# Fitting a helical minibinder to the loops of a carbonyl reductase

The target is a carbonyl reductase from Lactobacillaceae, and the sequence used here may cover just one domain. The binding site is made of loops that mix hydrophobic side chains with polar and charged ones.

Target sequence: MKQAFVTGGNKGLGFEIAKQLGQQGWQVIIGSRDAKRGEEAVNQLRAAGLEEPQSVELDLSNSQTIQAAAKTITDNYHELQLLVNNAGIPGDMRVAGIETTMADLRETMEVNFFGTFELTQALFPLLKQNQGQVANITIPTTPNKLFNPFAYQTSKGAQNVMTTSLATLFETTDTPVEIFSVHPGPVSTDLNGNLQADFMQSAEEAAAGVVRLITSEEPKQGAFLEVKPAIG

Starting minibinder, 87 residues long: SEEALNQFEISMFSAILEDYLKGLVNPEYAERLEELVKKYKNDPDKFVDGLAELLRESVFDKEKAERLIEQAREFKEKLKEKAKKMQ

Predicted complex (target, then binder):
Amino acid sequence: MKQAFVTGGNKGLGFEIAKQLGQQGWQVIIGSRDAKRGEEAVNQLRAAGLEEPQSVELDLSNSQTIQAAAKTITDNYHELQLLVNNAGIPGDMRVAGIETTMADLRETMEVNFFGTFELTQALFPLLKQNQGQVANITIPTTPNKLFNPFAYQTSKGAQNVMTTSLATLFETTDTPVEIFSVHPGPVSTDLNGNLQADFMQSAEEAAAGVVRLITSEEPKQGAFLEVKPAIG
Amino acid sequence: SEEALNQFEISMFSAILEDYLKGLVNPEYAERLEELVKKYKNDPDKFVDGLAELLRESVFDKEKAERLIEQAREFKEKLKEKAKKMQ
């Protein structure tokens, strides 16, 4: 059975990505900052009919939890073929560009970029062994004129650069790991007050697009893929 | 502050709406939406009133325009509720 690890998989988009991968026959492991919330999510996944869903504690701001999670996965889930880097924090989205505090920027970069890279690096030997994939859930690097939260935007831009840089390395060294970015489009979440609109997706709808792009057979090395929202 | 909340929510809503409307309506809508945000980012009532006018002029499908307007009004009411909870 193919195995997938989804970070931030205890709620929202990450939960739906894990659920829908499981419905396609993957064994899913979810990462959660809170062990209790991870177990609650596993119970929901099991109730939905997934075969042996699991959770591991993962706090991307804490290197010890990253290394422990990577060791647990490497020791117990030898068929890992997919890492979905979905976990992240928004930073202070109310502060524009130059006024972003260094504390907010450092915290956001720590979770969204440094922690994500550390996890990817720690799992790379296993993914290489299995000819696996890394999907980074990001946003376009080019900012929107109307809404450009600097810490979040910058951290996700760094993920996109990481993606293309590692993809170039893997291509030029014939390394059998595929790494790419996926932008899910706008999703109704707690961050936007669960906004319901024709231009918003539910987590379920967005996850369907993300899973379709991840599981497509087309080559995706270094790509920035986008889920297209429904345009009526 | 209420002012900061309004600016954040209106800017985020407008950015998503702008991306959605791209390719559906005349490109001039983007400048009008940006001006509307700049002028009324601290006044949800006037923002949504102006947005309703913009959508009726710009969105060809009248049923879609009215649906988007209703969604904007719901956004406004939720934003006002959040502002009250901050007090």
């Amino acid at each position: 059975m193919k195995q997938a690890f989804v970070t931030g998989g205890n709620k929202g988009l990450g939960f739906e990505i894990a659920k829908q991968l499981g419905q396609q026959g993957w064994q899913v492991i979810i990462g959660s900052r809170d062990a209790k919330r991870g177990e609650e999510a596993v119970n929901q996944l099991r109730a939905a009919g997934l075969e042996e869903p699991q959770s591991v504690e993962l706090d991307l701001s804490n290197s010890q939890t990253i290394q422990a999670a990577a060791k647990t996965i490497t020791d117990n889930y030898h068929e890992l073929q997919l890492l979905v880097n979905n976990a992240g924090i928004p930073g202070d989205m109310r502060v524009a560009g130059i006024e972003t505090t260094m504390a907010d920027l450092r915290e956001t970069m720590e979770v969204n970029f440094f922690g994500t890279f550390e996890l990817t690096q720690a799992l790379f030997p296993l993914l290489k062994q299995n000819q696996g994939q890394v999907a980074n859930i990001t946003i376009p690097t080019t900012p929107n004129k109307l809404f450009n939260p600097f810490a979040y935007q910058t951290s996700k831009g760094a993920q996109n650069v990481m993606t293309t840089s590692l993809a170039t390395l893997f291509e030029t060294t014939d390394t059998p790991v595929e790494i790419f970015s996926v932008h899910p489009g706008p999703v109704s979440t707690d961050l936007n007050g669960n906004l319901q609109a024709d231009f918003m997706q539910s987590a379920e709808e967005a996850a369907a697009g993300v899973v379709r792009l991840i599981t497509s057979e087309e080559p995706k090395q270094g790509a920035f893929l986008e889920v297209k929202p429904a345009i009526g | 502050s209420e002012e900061a909340l309004n600016q954040f929510e209106i800017s985020m809503f407008s950015a998503i709406l702008e991306d959605y409307l791209k390719g559906l309506v005349n490109p001039e809508y983007a400048e009008r939406l940006e001006e509307l945000v700049k002028k009324y980012k601290n006044d949800p009532d006037k923002f949504v009133d102006g947005l309703a006018e913009l959508l009726r002029e710009s969105v060809f499908d009248k049923e879609k325009a009215e649906r988007l307007i209703e969604q904007a009004r719901e956004f406004k009411e939720k934003l006002k509720e959040k502002a009250k909870k901050m007090q």

All structures and outcomes below are predictions from a structural model, and none has been verified by experiment.

At the start, binder helix 1 spans the site, meeting target Leu146 and Phe147 on one loop and Leu195 and Phe199 on another. Helix 2 also touches target Leu146, while helix 4 sits by target Asp198 and Phe199. Each variant is built from and compared with the parent, meaning the best design so far.

## The Asp198 salt bridge and the periphery

With Ser14Ile and Arg67Asn, the binder's predicted hold on the target loosens sharply. In the parent, binder Ser14 grazes target Leu146, and binder Arg67 forms a salt bridge with target Asp198. The variant cannot be placed reliably on the target. A short, neutral asparagine cannot supply that charge pairing, though either change could be responsible.

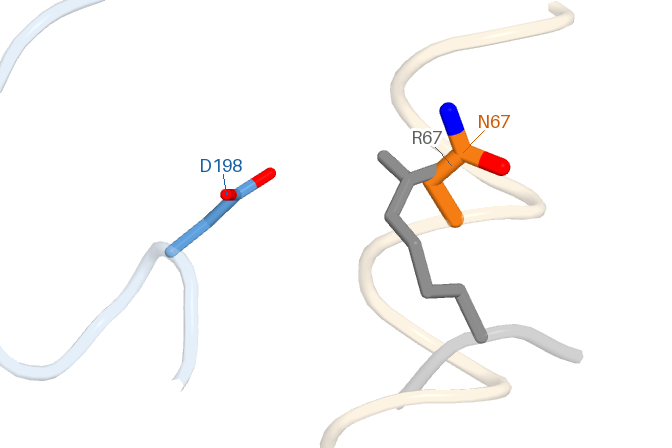
Arg67Asn beside target Asp198, with the old side chain in gray, the new one in orange and the target in blue. Each close-up shows one of several predicted models, with close polar atoms joined by dashes; the text follows the consensus of the predictions, so the two can differ.

Ala30Val with Glu74Gln is predicted to enhance affinity. Neither position, on helices 2 and 4 respectively, touches the target steadily before or after. Elsewhere, binder Leu24 loses its contact with target Ile231, and binder Lys64 its hydrogen bond to the backbone of target Gly232, so the contacts do not explain the gain. This variant becomes the parent.

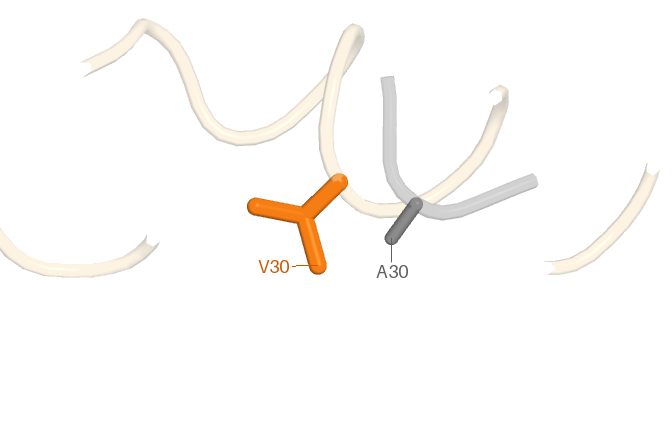
Ala30Val, with no target residue close enough to draw.

## Hydrophobic side chains of helices 1 and 4

What Phe8Val and Phe13Asn produce is weaker predicted binding. Binder Phe8 lies against target Met93, Arg94 and Phe147, and valine no longer reaches Phe147. Binder Asn13 keeps the old contact with target Leu195 and hydrogen-bonds to the backbone of Asn192, but loses Phe199. The new bond and some added packing elsewhere apparently fail to make up for the missing rings.

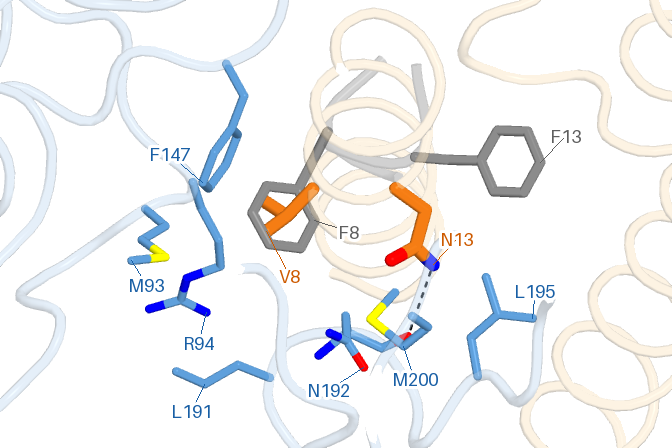
Phe8Val and Phe13Asn among target residues including Met93, Arg94, Phe147, Asn192 and Leu195.

For Leu24Gln, modelled affinity is compromised. Neither side chain at this helix 1 position has a lasting target contact, so the interface offers no clear reason. Leucine may instead support the binder's own fold.

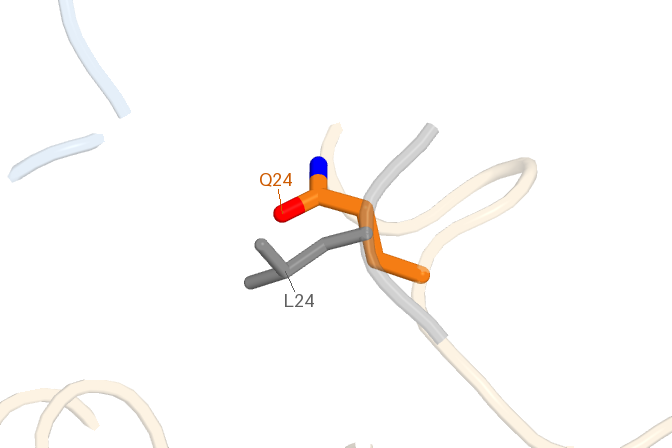
Leu24Gln, with no target residue within drawing range.

The Leu68Ala variant has lower predicted affinity than the parent. From helix 4, leucine rests against target Asp198 and Phe199, whereas alanine reaches neither. Shortening the side chain probably leaves a gap beside the target's aromatic ring.

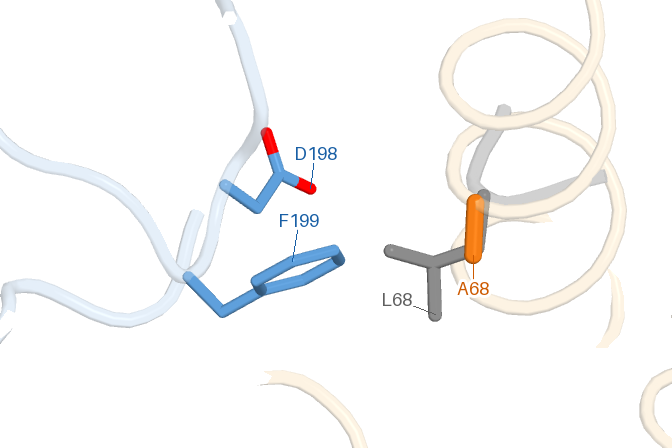
Leu68Ala next to target Asp198 and Phe199.

Ile16Leu brings a computed gain in affinity. In the middle of helix 1, both side chains nestle against target Pro186, Phe199 and Met200. Leucine is the same size but branches farther from the backbone, which may suit both this hydrophobic patch and the helix. The change is carried forward.

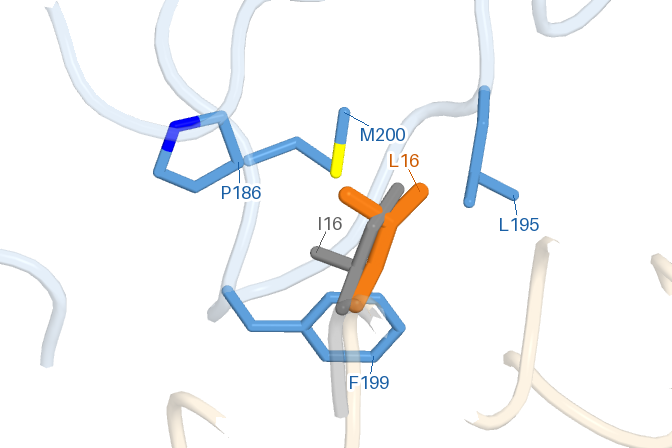
Ile16Leu with target Pro186, Leu195, Phe199 and Met200.

With Met12Ser and Leu68Val, the binder's modelled grip becomes much looser. Binder Met12 spans target Phe147 and Asn192, while serine keeps only Phe147. Binder Val68 merely brushes target Asp198 and Phe199, where leucine sits against the ring. Thinner packing at both positions is the likely cost.

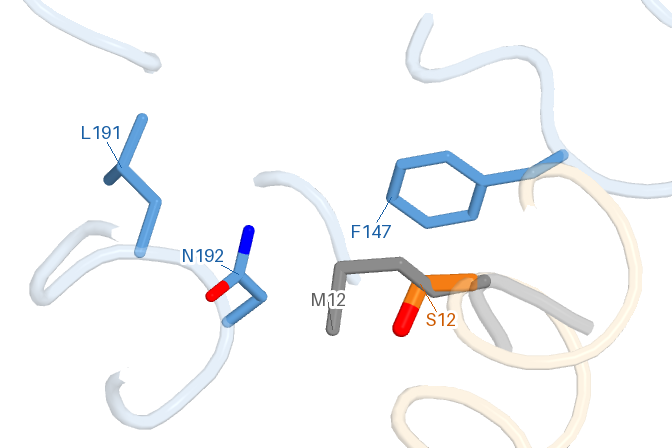
Met12Ser near target Phe147, Leu191 and Asn192.

Met12Ser with Tyr20Arg produces far weaker predicted binding. The parent's Tyr20 touches target Phe199 and Ile231, and the variant has no dependable bound arrangement to compare. Both variants containing Ser12 fare badly, which casts suspicion on it, but putting a charge in place of an aromatic ring could also hurt.

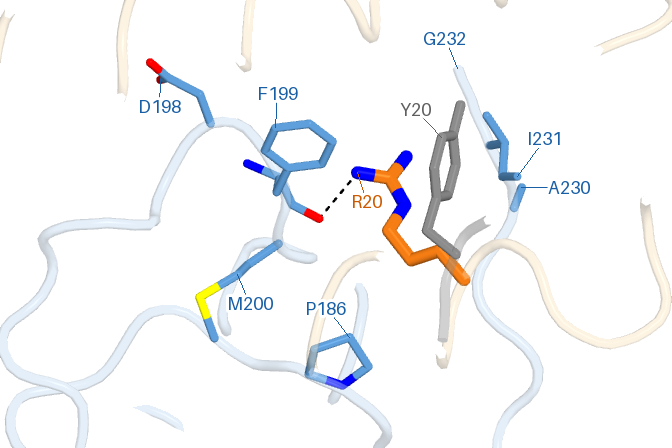
Tyr20Arg among target residues including Asp198, Phe199 and Ile231.

## The flanks near Leu146 and Asp198

For Ser14Met with Glu34Val, predicted affinity is severely compromised. Binder Met14 only skims target Leu146, as serine does. On helix 2, Val34 keeps glutamate's contact with target Leu146 and adds Lys145. The contacts leave the drop unexplained, though removing a negative charge near that lysine may matter.

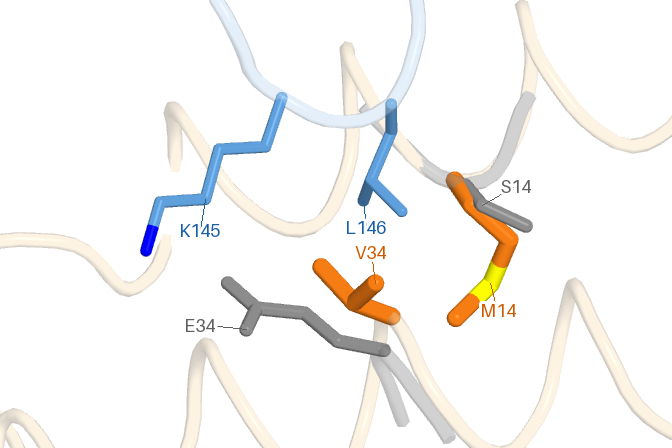
Glu34Val and Ser14Met beside target Lys145 and Leu146.

The Phe75Met variant has lower computed affinity than the parent. Neither residue at this helix 4 position contacts the target consistently, but binder Arg67 loses its close packing with target Asp198. The ring may help to position the helix.

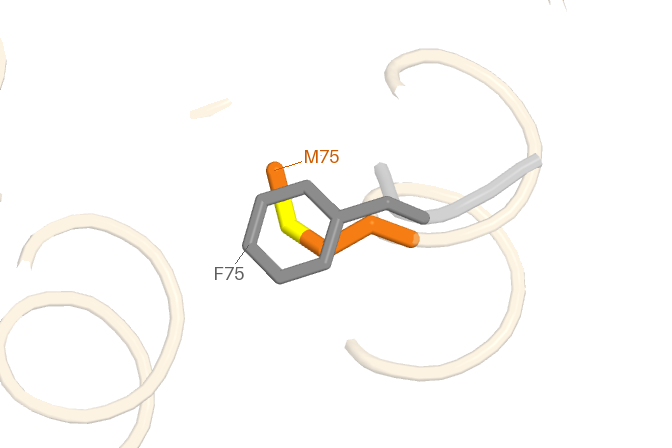
Phe75Met, with no target residue near enough to show.

Val37Leu with Gln71Gly brings a large predicted loss in affinity. Binder position 37 touches target Leu146 either way. Binder Gln71, however, lies against target Ala197 and hydrogen-bonds to both the backbone and side chain of Asp198. Glycine loses all of this and tends to destabilize helices, making it the likelier cause, despite contacts gained elsewhere.

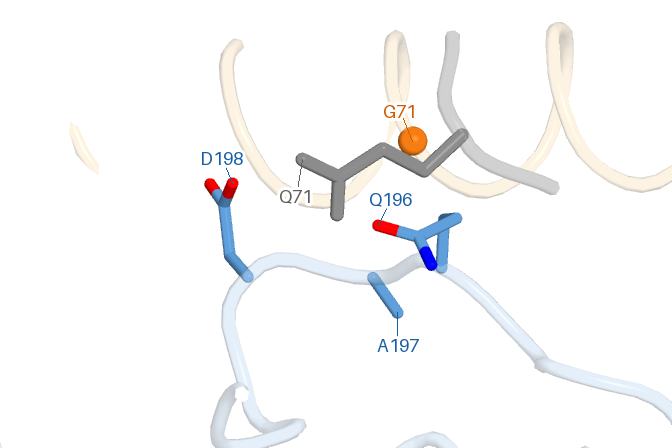
Gln71Gly with target Gln196, Ala197 and Asp198.

With Leu17Ile and Leu68Lys, the binder's hold is expected to loosen greatly. Both parent leucines press on target Phe199, and the variant finds no convincing placement. A charge beside that ring is plausibly unfavorable, though the altered branching at binder position 17 may contribute.

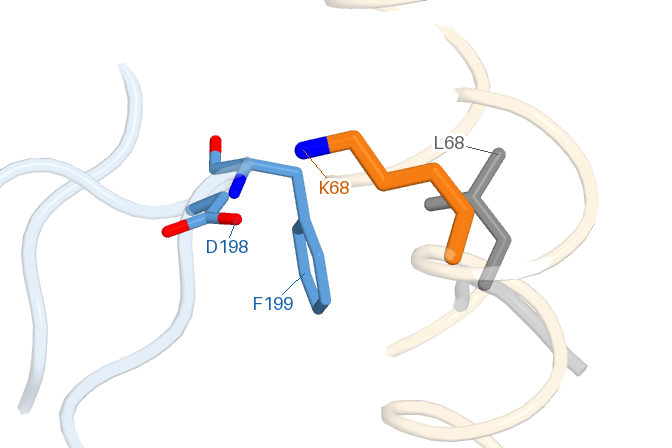
Leu68Lys beside target Asp198 and Phe199.

## Along helix 1 and its neighbors

Ala15Asn is predicted to reduce affinity. The parent's alanine touches target Phe147, and asparagine keeps that contact while adding packing and a hydrogen bond with target Asn144. An extra hydrogen bond need not pay off: the larger amide may crowd the site or be costly to strip of water.

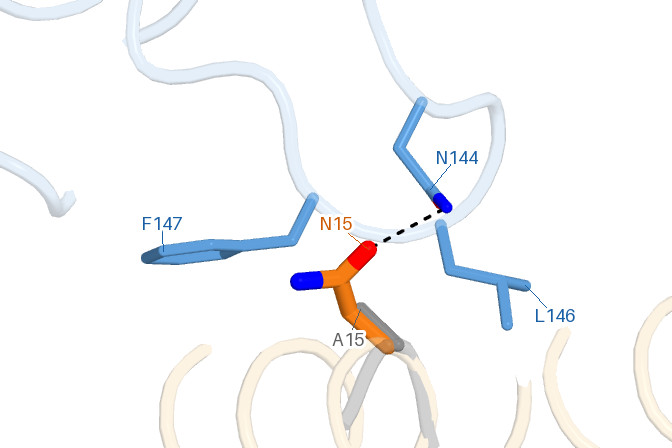
Ala15Asn with target Asn144, Leu146 and Phe147.

Leu16Ala and Arg67Lys together produce weaker modelled binding. Binder Lys67 preserves the salt bridge to target Asp198. Binder Ala16 keeps target Phe199 but loses Pro186 and Met200, so an underfilled patch is the more likely explanation.

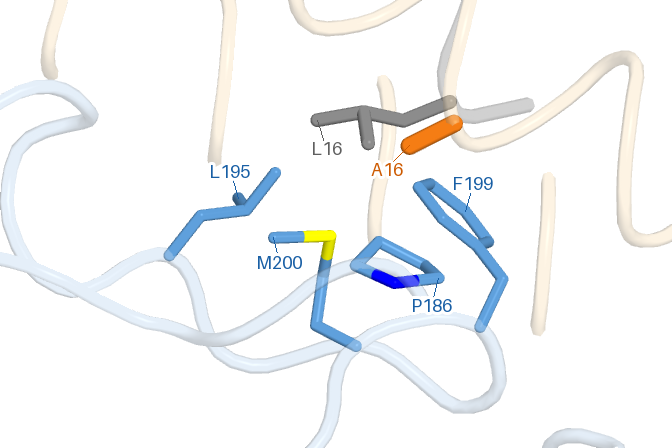
Leu16Ala near target Pro186, Leu195, Phe199 and Met200.

For Ser11Ile with Gln71Lys, computed affinity is badly compromised. Binder Ser11 hydrogen-bonds to the backbone of target Leu146, which an isoleucine side chain cannot do. Lysine might seem a good partner for target Asp198, but unlike glutamine's amide it can only donate hydrogen bonds. The modelled complex is too uncertain to confirm either explanation.

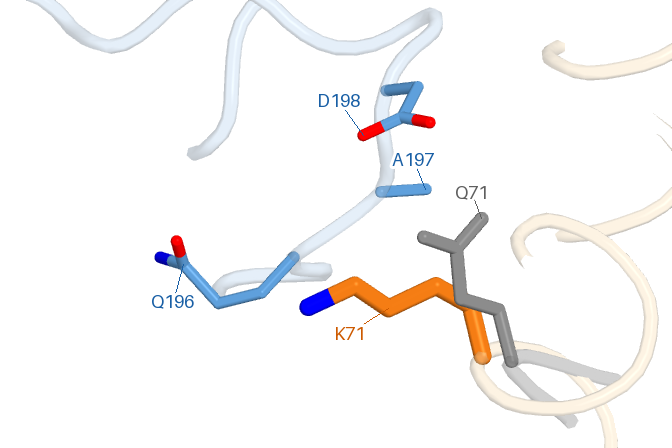
Gln71Lys alongside target Gln196, Ala197 and Asp198.

The variant with Leu16Val and Tyr20Trp has lower predicted affinity than the parent. Binder Val16 retains leucine's partners but is smaller and, like isoleucine, branches near the backbone. Binder Trp20 keeps target Phe199 and loses Ile231. Either change could worsen the fit.

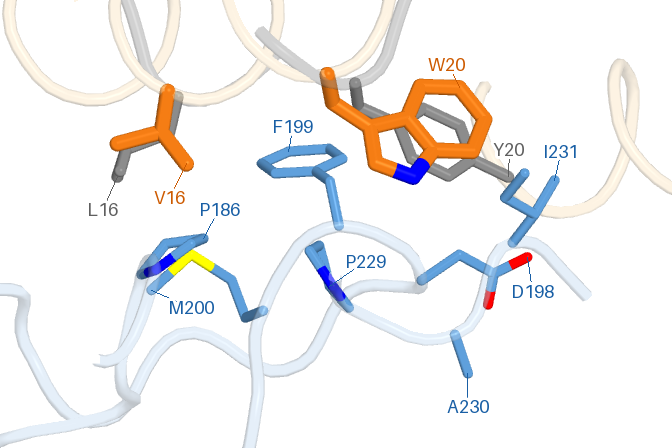
Leu16Val and Tyr20Trp among target residues including Pro186, Phe199, Met200 and Ile231.

Glu9Met with Phe13Tyr brings a predicted gain in affinity. Binder Glu9 has no regular target partner, whereas methionine reaches target Asn192. Binder Tyr13 preserves the ring's contacts with target Leu195 and Phe199, and binder Phe75 now meets Leu195 too. Broader packing may explain the gain, though neither change can be credited alone. Both are kept.

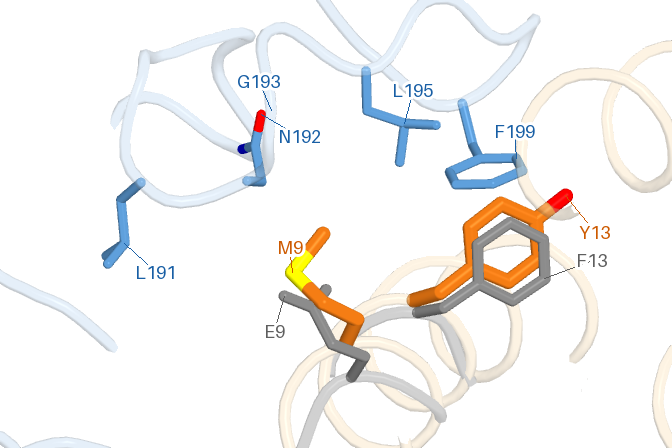
Phe13Tyr and Glu9Met with target residues including Asn192, Leu195 and Phe199.

## What this target wants

That last variant is the best overall. It carries Glu9Met, Phe13Tyr, Ile16Leu, Ala30Val and Glu74Gln, and is predicted to bind far better than the starting design, with a confidently modelled interface.

Final sequence: SEEALNQFMISMYSALLEDYLKGLVNPEYVERLEELVKKYKNDPDKFVDGLAELLRESVFDKEKAERLIEQARQFKEKLKEKAKKMQ

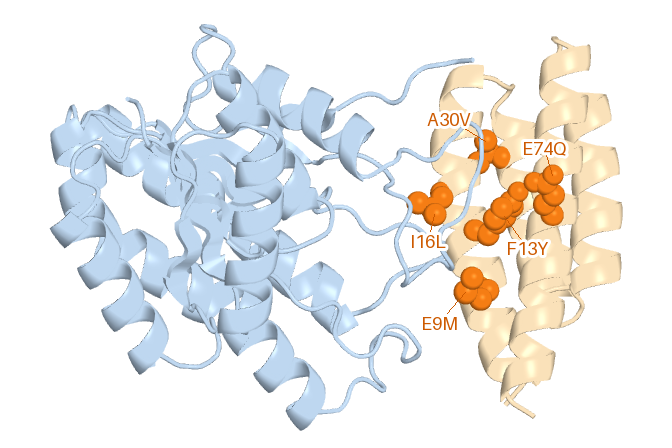
The final complex, with the target in pale blue, the binder in pale orange and side chains that differ from the start as orange spheres.

The predictions favor a hydrophobic cluster around target Phe199, made of aromatic rings at binder positions 13 and 20 and leucines at 16, 17 and 68. Single changes support Leu16 and Leu68 most directly. Binder Phe8, Met9 and Met12 extend the packing toward target Phe147 and Asn192, while binder Glu34 and Val37 flank target Leu146.

At target Asp198, the favored partners are a positive charge at binder position 67 and a hydrogen-bonding glutamine at 71. The predictions also prefer a small alanine to asparagine at binder position 15, and favor keeping binder Leu24 and Phe75 at the margins. They generally disfavor shrinking the central hydrophobic side chains, replacing them with charges, or trading their packing for a new hydrogen bond.